The target is a DNA-binding response regulator from Enterobacteriaceae. Its site is a largely helical, hydrophobic surface with exposed backbone groups and a few charged side chains.

Target sequence: MTKHDAIRISQLHQIFPEVQLTERQKDIAVMYVIGCTVEEIASEKGITTDGVMYHLNLVKRAVGSATLVGVRTTAFLRMMAILLTRES

Starting minibinder, 79 residues: MRSIVERRIEAALRAFRRLRREGKSLEEIGDYFTDPRSGFGPNQFVLAYAALGPDDPEAREEARRVMLRLYRRLARAAR

In silico complex, binder last:
């Protein structure tokens, strides 16, 4: 496995281990935390922006954040722990 | 066509590699990724470092210090 394989979408689901989140919700969460807009996520997943917001609010609640911006900050901390504590 | 996630990650990898070739420190690169004008974000910096960054223990400790500093700035901004 190369370093590039460590950034595949399926491996990024480790950022969101919460069992109440569906695989779709984890996909949406990953897109959001790497900087995609709600509109870009909606287009990519083939759903409405209201549908994206619905899923992101469930992600926000699952991680215990008061804001969607806080979901991105939480993801930062989790990626530090996951990616920087591993042997290369 | 690659997915939007893959394209954003690839753009971050290209930027990280370029800044390393220019002699920028990890601190300077982290500051670039968190500058709103770059179009990137701090999470892309972490991913790029994990993929392309120097991996010796001293470099990893420096990266950890840089990332903790960036985290504290982000946490303040999120309030």
């Amino acid at each position: 496995m190369t370093k590039h394989d460590a950034i595949r979408i399926s491996q990024l689901h480790q950022i969101f281990p919460e069992v109440q989140l569906t695989e779709r919700q984890k996909d949406i969460a990953v897109m959001y935390v790497i900087g995609c807009t709600v509109e870009e996520i909606a287009s990519e997943k083939g759903i409405t922006t209201d549908g994206v917001m619905y899923h992101l609010n469930l992600v926000k609640r699952a991680v215990g954040s008061a804001t969607l911006v806080g979901v991105r900050t939480t993801a930062f901390l989790r990626m530090m722990a996951i990616l920087l504590t591993r042997e290369s | 066509m690659r997915s939007i996630v893959e394209r954003r990650i690839e753009a971050a990898l290209r930027a990280f590699r370029r800044l390393r070739r220019e002699g920028k420190s990890l601190e300077e690169i982290g500051d670039y990724f968190t500058d709103p004008r770059s179009g990137f974000g701090p999470n892309q910096f972490v991913l790029a470092y994990a993929a392309l960054g120097p991996d010796d223990p001293e470099a990893r400790e420096e990266a950890r210090r840089v990332m903790l500093r960036l985290y504290r700035r982000l946490a303040r901004a999120a309030r």

Binder helix 1 lies against target Ile34, Cys36 and Glu40, while helices 3 and 4 cover the stretch around target Phe76. All structures and binding outcomes here are computed, not measured. Each design edits the baseline, meaning the best binder so far.

The first design is N43D. Binder Asn43, in helix 3, hydrogen bonds to the backbone of target Val33, Arg72 and Phe76 and rests against Phe76 and Met79. The predicted verdict is strongly detrimental. No reliable bound arrangement emerges. Aspartate keeps the size of asparagine, but it probably places a negative charge where backbone carbonyls need a hydrogen bond donor.

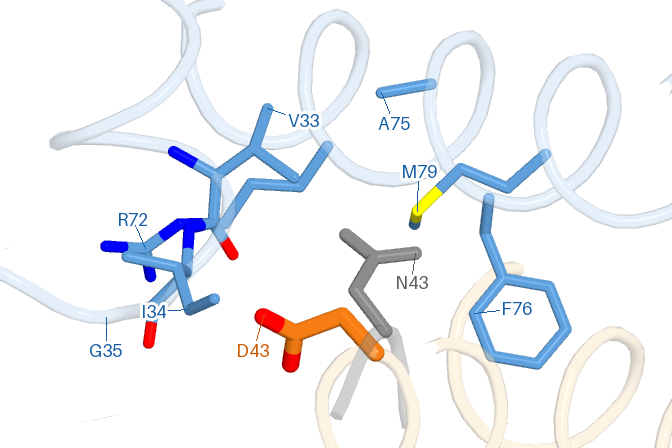
N43D near target Val33, Arg72 and Phe76, with the old side chain gray, the new one orange and target residues blue. Only one of the repeated predictions is pictured each time, with dashes for its possible hydrogen bonds; the text counts only contacts that most of the models share.

N43K replaces the same backbone-bonding asparagine with lysine. This mutant is expected to bind far less avidly than the baseline. Again the binder cannot be placed with confidence. Lysine can donate hydrogen bonds, but its length and charge likely suit this spot poorly.

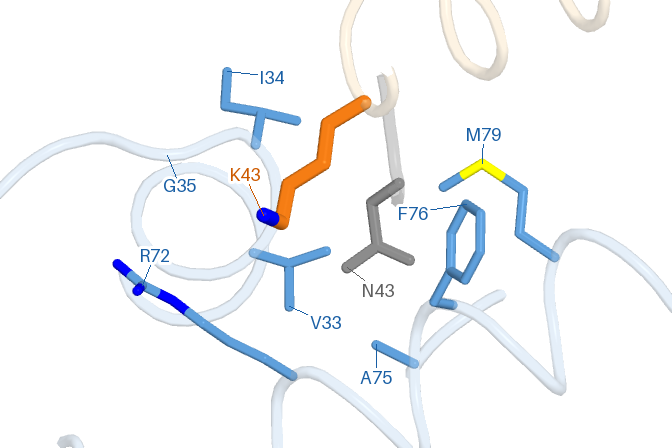
N43K near target Val33, Arg72, Phe76 and Met79.

I4V+Y71I alters two helices. Binder Ile4, in helix 1, touches target Cys36, Glu40 and Glu44; binder Tyr71, in helix 4, touches target Thr73, Phe76 and Leu77. By prediction, the variant probably binds better, and it becomes the baseline. Val4 keeps the same partners, Ile71 loses target Thr73, and binder Gln44 gains a hydrogen bond to the target Ile34 backbone. Smaller side chains may let the binder settle differently, but neither edit can be credited alone.

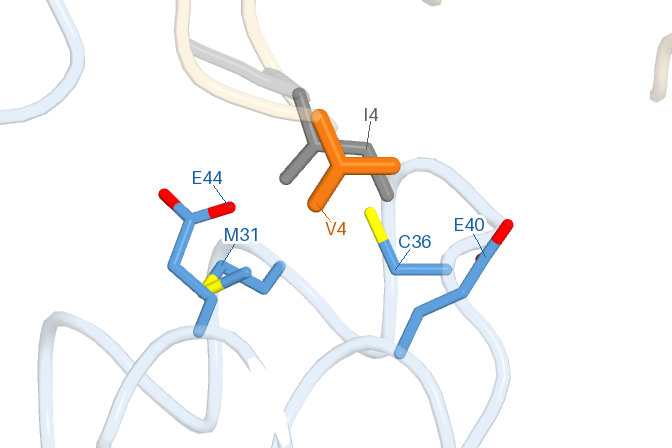
I4V beside target Cys36, Glu40 and Glu44.

G41M adds a side chain in the loop before helix 3, where binder Gly41 makes no lasting target contact. The edit renders the modelled binder more potent and is carried forward. Met41 reaches target Val33, Ile34, Gly35 and Arg72. Its flexible, nonpolar chain plausibly covers surface that glycine leaves unused.

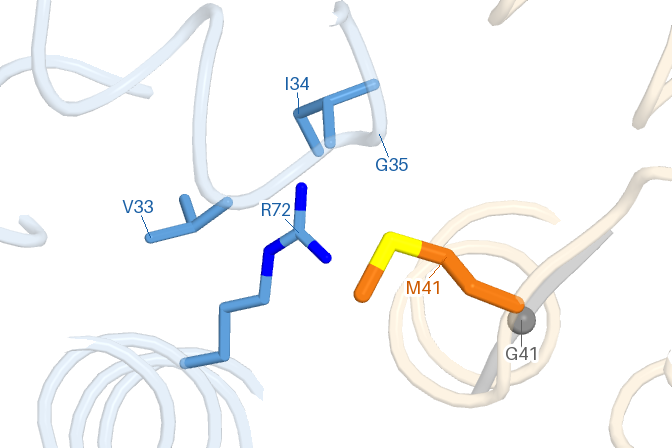
G41M among target Val33, Ile34, Gly35 and Arg72.

Next comes R8W+A50L. Binder Arg8, in helix 1, forms a salt bridge with target Glu40, hydrogen bonds to the Gly35 backbone and lies along Gly35 and Cys36. Binder Ala50, in helix 3, touches target Leu83. The computed verdict is severely detrimental. No dependable complex is found, so the cause is uncertain: lost charge pairing and added bulk are both candidates.

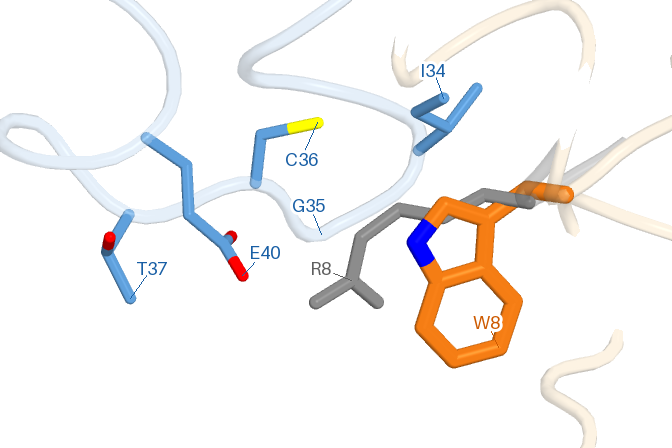
R8W beside target Gly35, Cys36 and Glu40.

M67S shortens a helix 4 residue that contacts target Phe76, Met80 and Leu84. The mutant should, by prediction, bind much less avidly than the baseline. Ser67 still meets target Phe76 and Met80 but no longer Leu84. A small polar group probably fills this hydrophobic patch poorly.

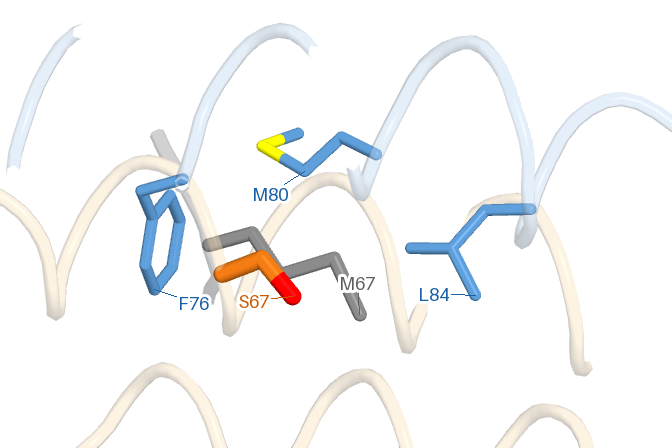
M67S against target Phe76, Met80 and Leu84.

R8A removes the binder side chain that bonds to target Gly35 and Glu40. The modelled variant probably binds worse. Ala8 only grazes target Ile34, and both polar links disappear. With no second edit involved, this suggests that the arginine's interactions contribute in their own right.

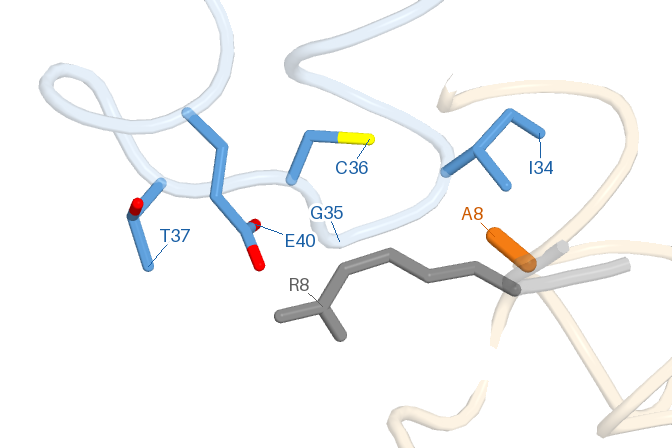
R8A near target Ile34, Gly35 and Glu40.

A50K puts a charge where binder Ala50 meets target Leu83. It is predicted to render the binder less potent. Lys50 still touches that leucine, while binder Val46 loses target Met80. A long, charged side chain is likely a poorer neighbor for leucine than a methyl group is.

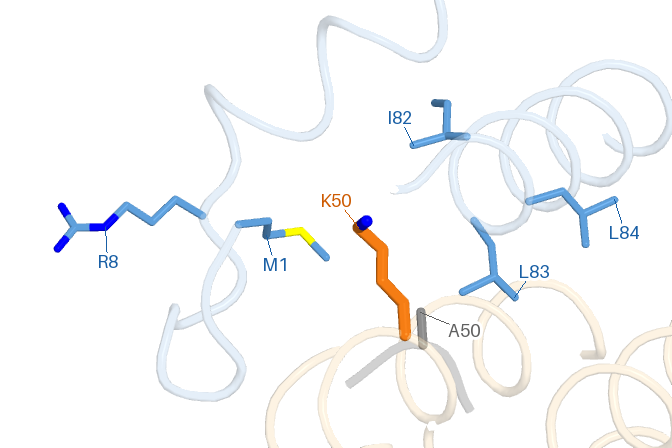
A50K near target Ile82, Leu83 and Leu84.

Q44I replaces the helix 3 glutamine that hydrogen bonds to the target Ile34 backbone. The predicted verdict is inconsequential, and the baseline stands. Binder Ile44 merely brushes target Ile34, so the hydrogen bond appears dispensable, or is offset by small shifts in nearby packing.

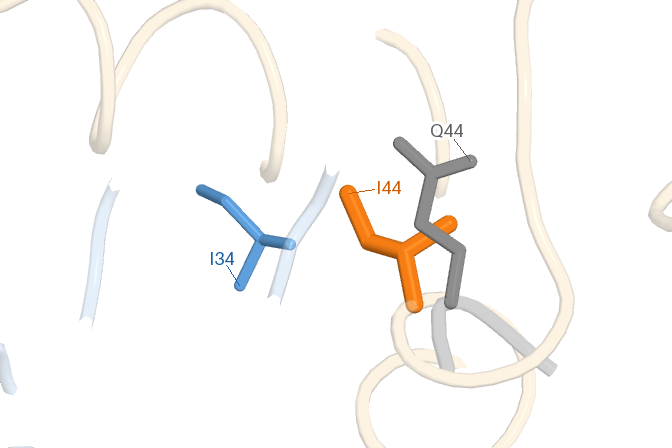
Q44I beside target Ile34.

I71Y restores the starting tyrosine; in the current baseline, binder Ile71 contacts target Thr73, Phe76 and Leu77. The mutant is expected to bind more avidly and becomes the baseline, retaining Val4 and Met41. Tyr71 has the same partners, and binder Leu68 gains target Met80. The broad ring may cover this patch more fully. The result hints that I4V drove the earlier paired gain, although the background has since changed.

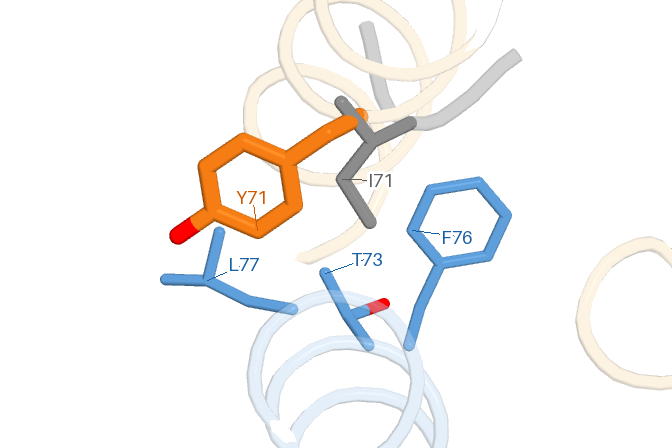
I71Y against target Thr73, Phe76 and Leu77.

R8F+M41G replaces binder Arg8, the partner of target Gly35 and Glu40, and binder Met41, which covers target Ile34, Gly35 and Arg72. In the prediction, this variant probably binds far worse. Phe8 lies on target Gly35 and Cys36 without the polar bonds, and Gly41 holds no steady contact. Both losses likely matter, given the single edits at these positions.

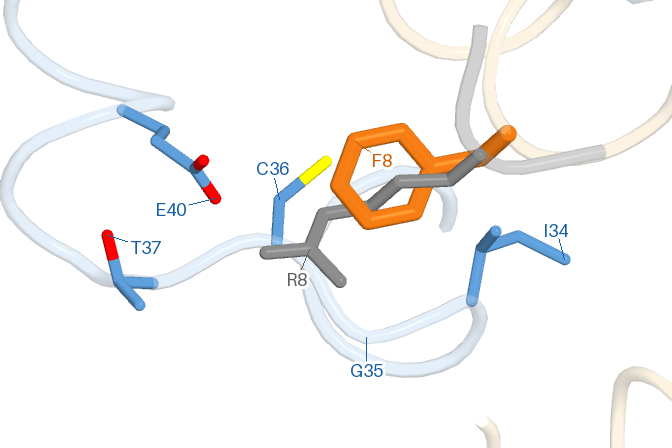
R8F beside target Gly35, Cys36 and Glu40.

V5I enlarges a helix 1 residue that sits against target Met31, Ile34 and Cys36. It renders the modelled binder neither appreciably more nor less potent and is not kept. Ile5 adds target Ile9 and Val30 to those partners, so a wider reach need not bring a benefit.

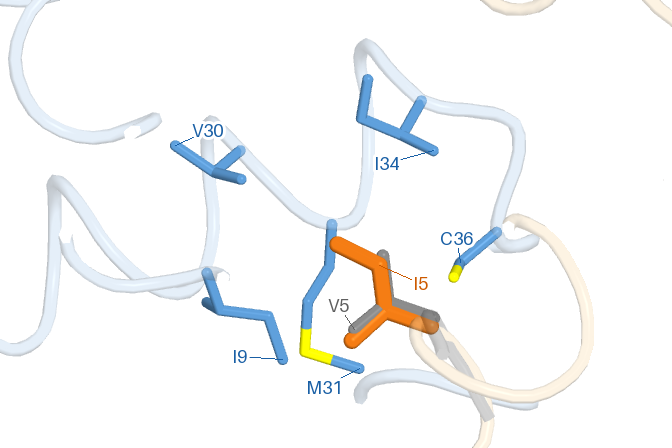
V5I among target Ile9, Val30, Met31, Ile34 and Cys36.

V4M+R8E changes neighboring turns of helix 1. Binder Val4 touches target Cys36, Glu40 and Glu44, and binder Arg8 pairs with that same Glu40. The computed verdict is strongly detrimental. Met4 retains the valine's partners, but Glu8 brings its negative charge close to target Glu40. Repulsion in place of a salt bridge is a likely cause, though this design cannot separate the edits.

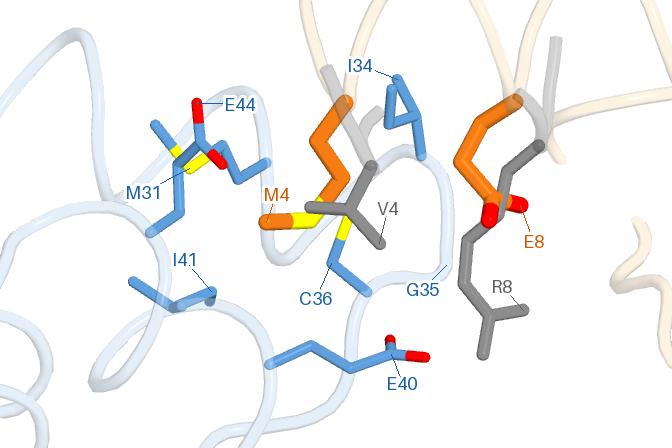
V4M+R8E near target Gly35, Cys36, Glu40 and Glu44.

N43W introduces a large ring at binder Asn43, which now bonds to the backbone of target Val33 and Arg72 and touches Phe76 and Met79. The mutant is predicted to bind far less avidly than the baseline. Trp43 keeps the bond to target Val33 and contacts Val33, Ile34 and Phe76, but loses Arg72 and Met79. As with aspartate and lysine, the likely lesson is that bridging these backbone segments takes a compact, neutral amide.

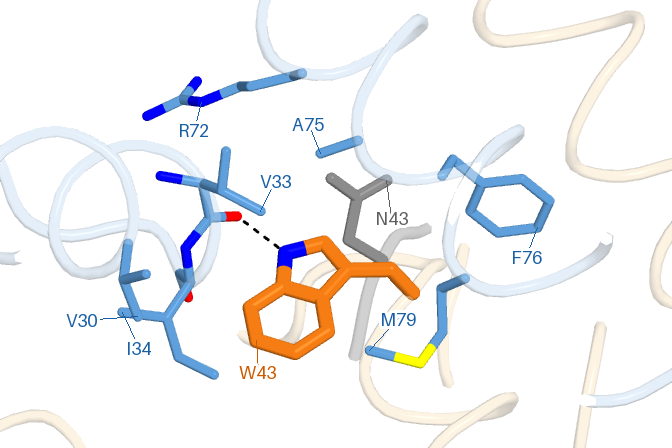
N43W among target Val33, Ile34, Arg72 and Phe76.

L47Y+D55Y introduces two tyrosines. Binder Leu47, in helix 3, nestles among target Ile7, Leu12, Ile34 and Met79, while binder Asp55, in the following loop, forms a salt bridge with target Lys3. The modelled variant probably binds much worse. Tyr47 loses target Ile7, Tyr55 trades the salt bridge for contact with target Thr2, and the binder shifts position. Crowding, the lost charge or both may be responsible.

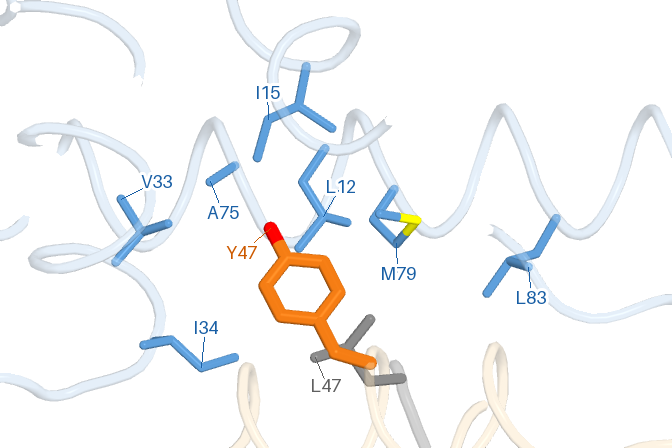
L47Y among target Leu12, Ile34 and Met79.

V4M alone lengthens the binder side chain facing target Cys36, Glu40 and Glu44. It is expected to render the binder less potent. Met4 gains target Met31 and a backbone hydrogen bond to Glu44, but binder Val5 loses target Cys36 and binder Gln44 loses its bond to target Ile34. The longer chain may disturb its neighbors. The milder decline than with V4M+R8E suggests that R8E adds harm of its own.

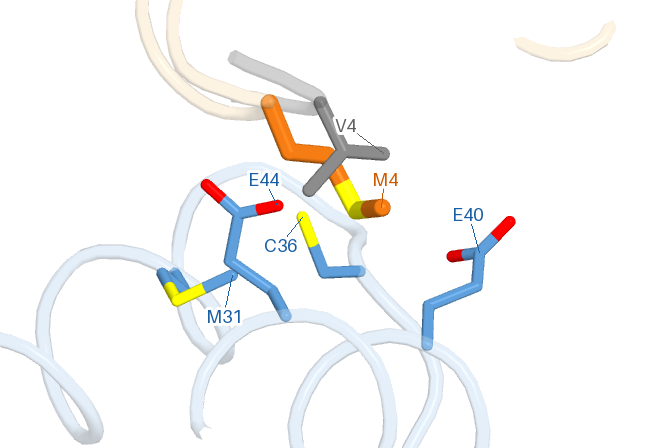
V4M beside target Met31, Cys36, Glu40 and Glu44.

D55E extends the binder loop residue that pairs with target Lys3. The predicted verdict is inconsequential, so Asp55 stays. Glu55 preserves the salt bridge and also leans on the lysine, suggesting that either acid can reach this partner.

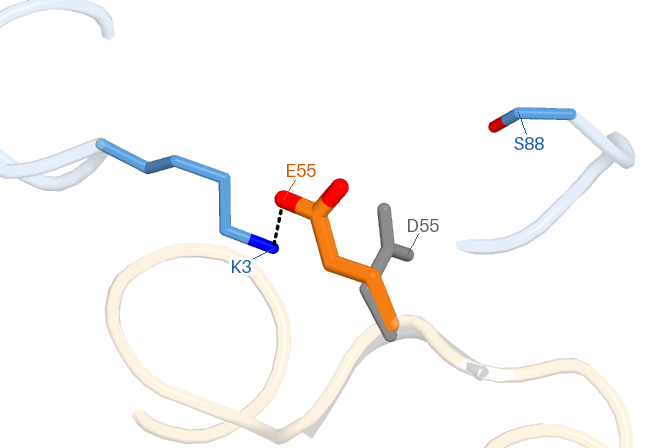
D55E near target Lys3 and Ser88.

V5Y places a ring where binder Val5 meets target Met31, Ile34 and Cys36. By computation, the mutant should bind much as the baseline does, and it is not adopted. Tyr5 hydrogen bonds to the target Ile7 backbone and touches Ile9, Leu12, Val30, Met31 and Ile34. The position seems roomy, but the contacts do not explain the lack of gain.

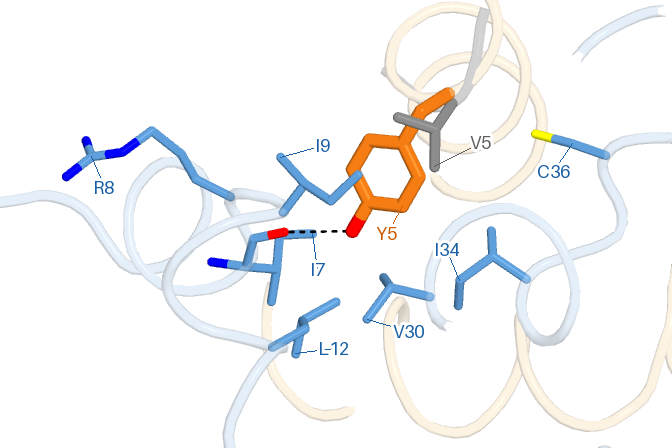
V5Y among target Ile7, Ile9, Leu12, Val30 and Ile34.

Q44M+A50E edits helix 3, where binder Gln44 bonds to the target Ile34 backbone and binder Ala50 touches target Leu83. As modelled, the variant probably binds far worse. Both new residues touch the same partners, but the hydrogen bond is gone and helix 1 loses contacts around target Cys36. Since Q44I is tolerated and A50K is not, charge beside the leucine is the likelier culprit, though neither edit is isolated.

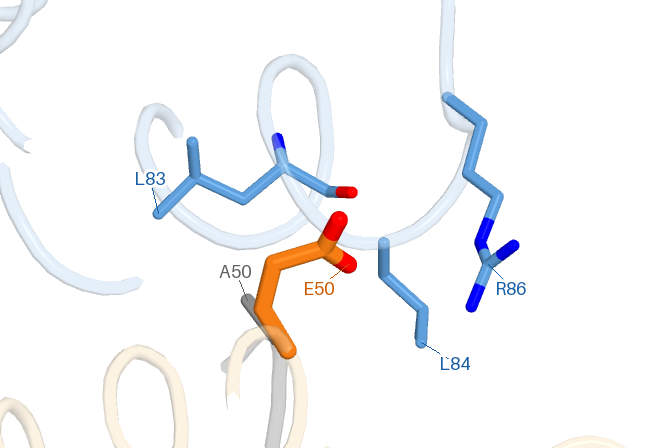
A50E near target Leu83, Leu84 and Arg86.

The best design overall is I4V+G41M, with Tyr71 restored. It is predicted to bind far better than the starting binder, and its interface is modelled with confidence.

Final sequence: MRSVVERRIEAALRAFRRLRREGKSLEEIGDYFTDPRSGFMPNQFVLAYAALGPDDPEAREEARRVMLRLYRRLARAAR

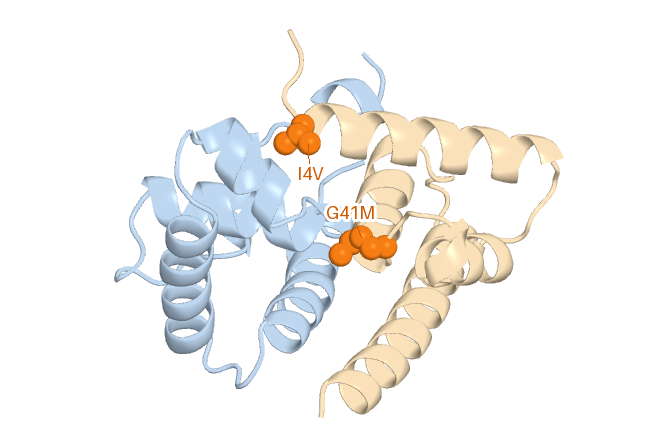
The final complex, with the target pale blue, the binder pale orange and the side chains of I4V+G41M as orange spheres.

The predictions favor a binder that combines specific polar anchors with hydrophobic cover. Binder position 43 calls for asparagine, bridging the backbone of target Val33 and Arg72, and position 8 for arginine, engaging target Gly35 and Glu40. Methionine at binder position 41 adds cover over target Ile34 and Arg72. Binder Met67 and Tyr71 supply a long nonpolar chain and an aromatic ring to the surface around target Phe76. Small nonpolar residues are preferred at binder positions 4 and 50, valine and alanine respectively. Binder Leu47 and an acid at position 55 are worth retaining, although their separate contributions are unresolved.

Binder position 5 tolerates larger side chains, and position 44 accepts isoleucine, without predicted gain. The changes to avoid in the binder are charge or bulk at 43, loss of arginine at 8 (especially to an acid), a small polar residue at 67, a long chain at 4 and charge at 50.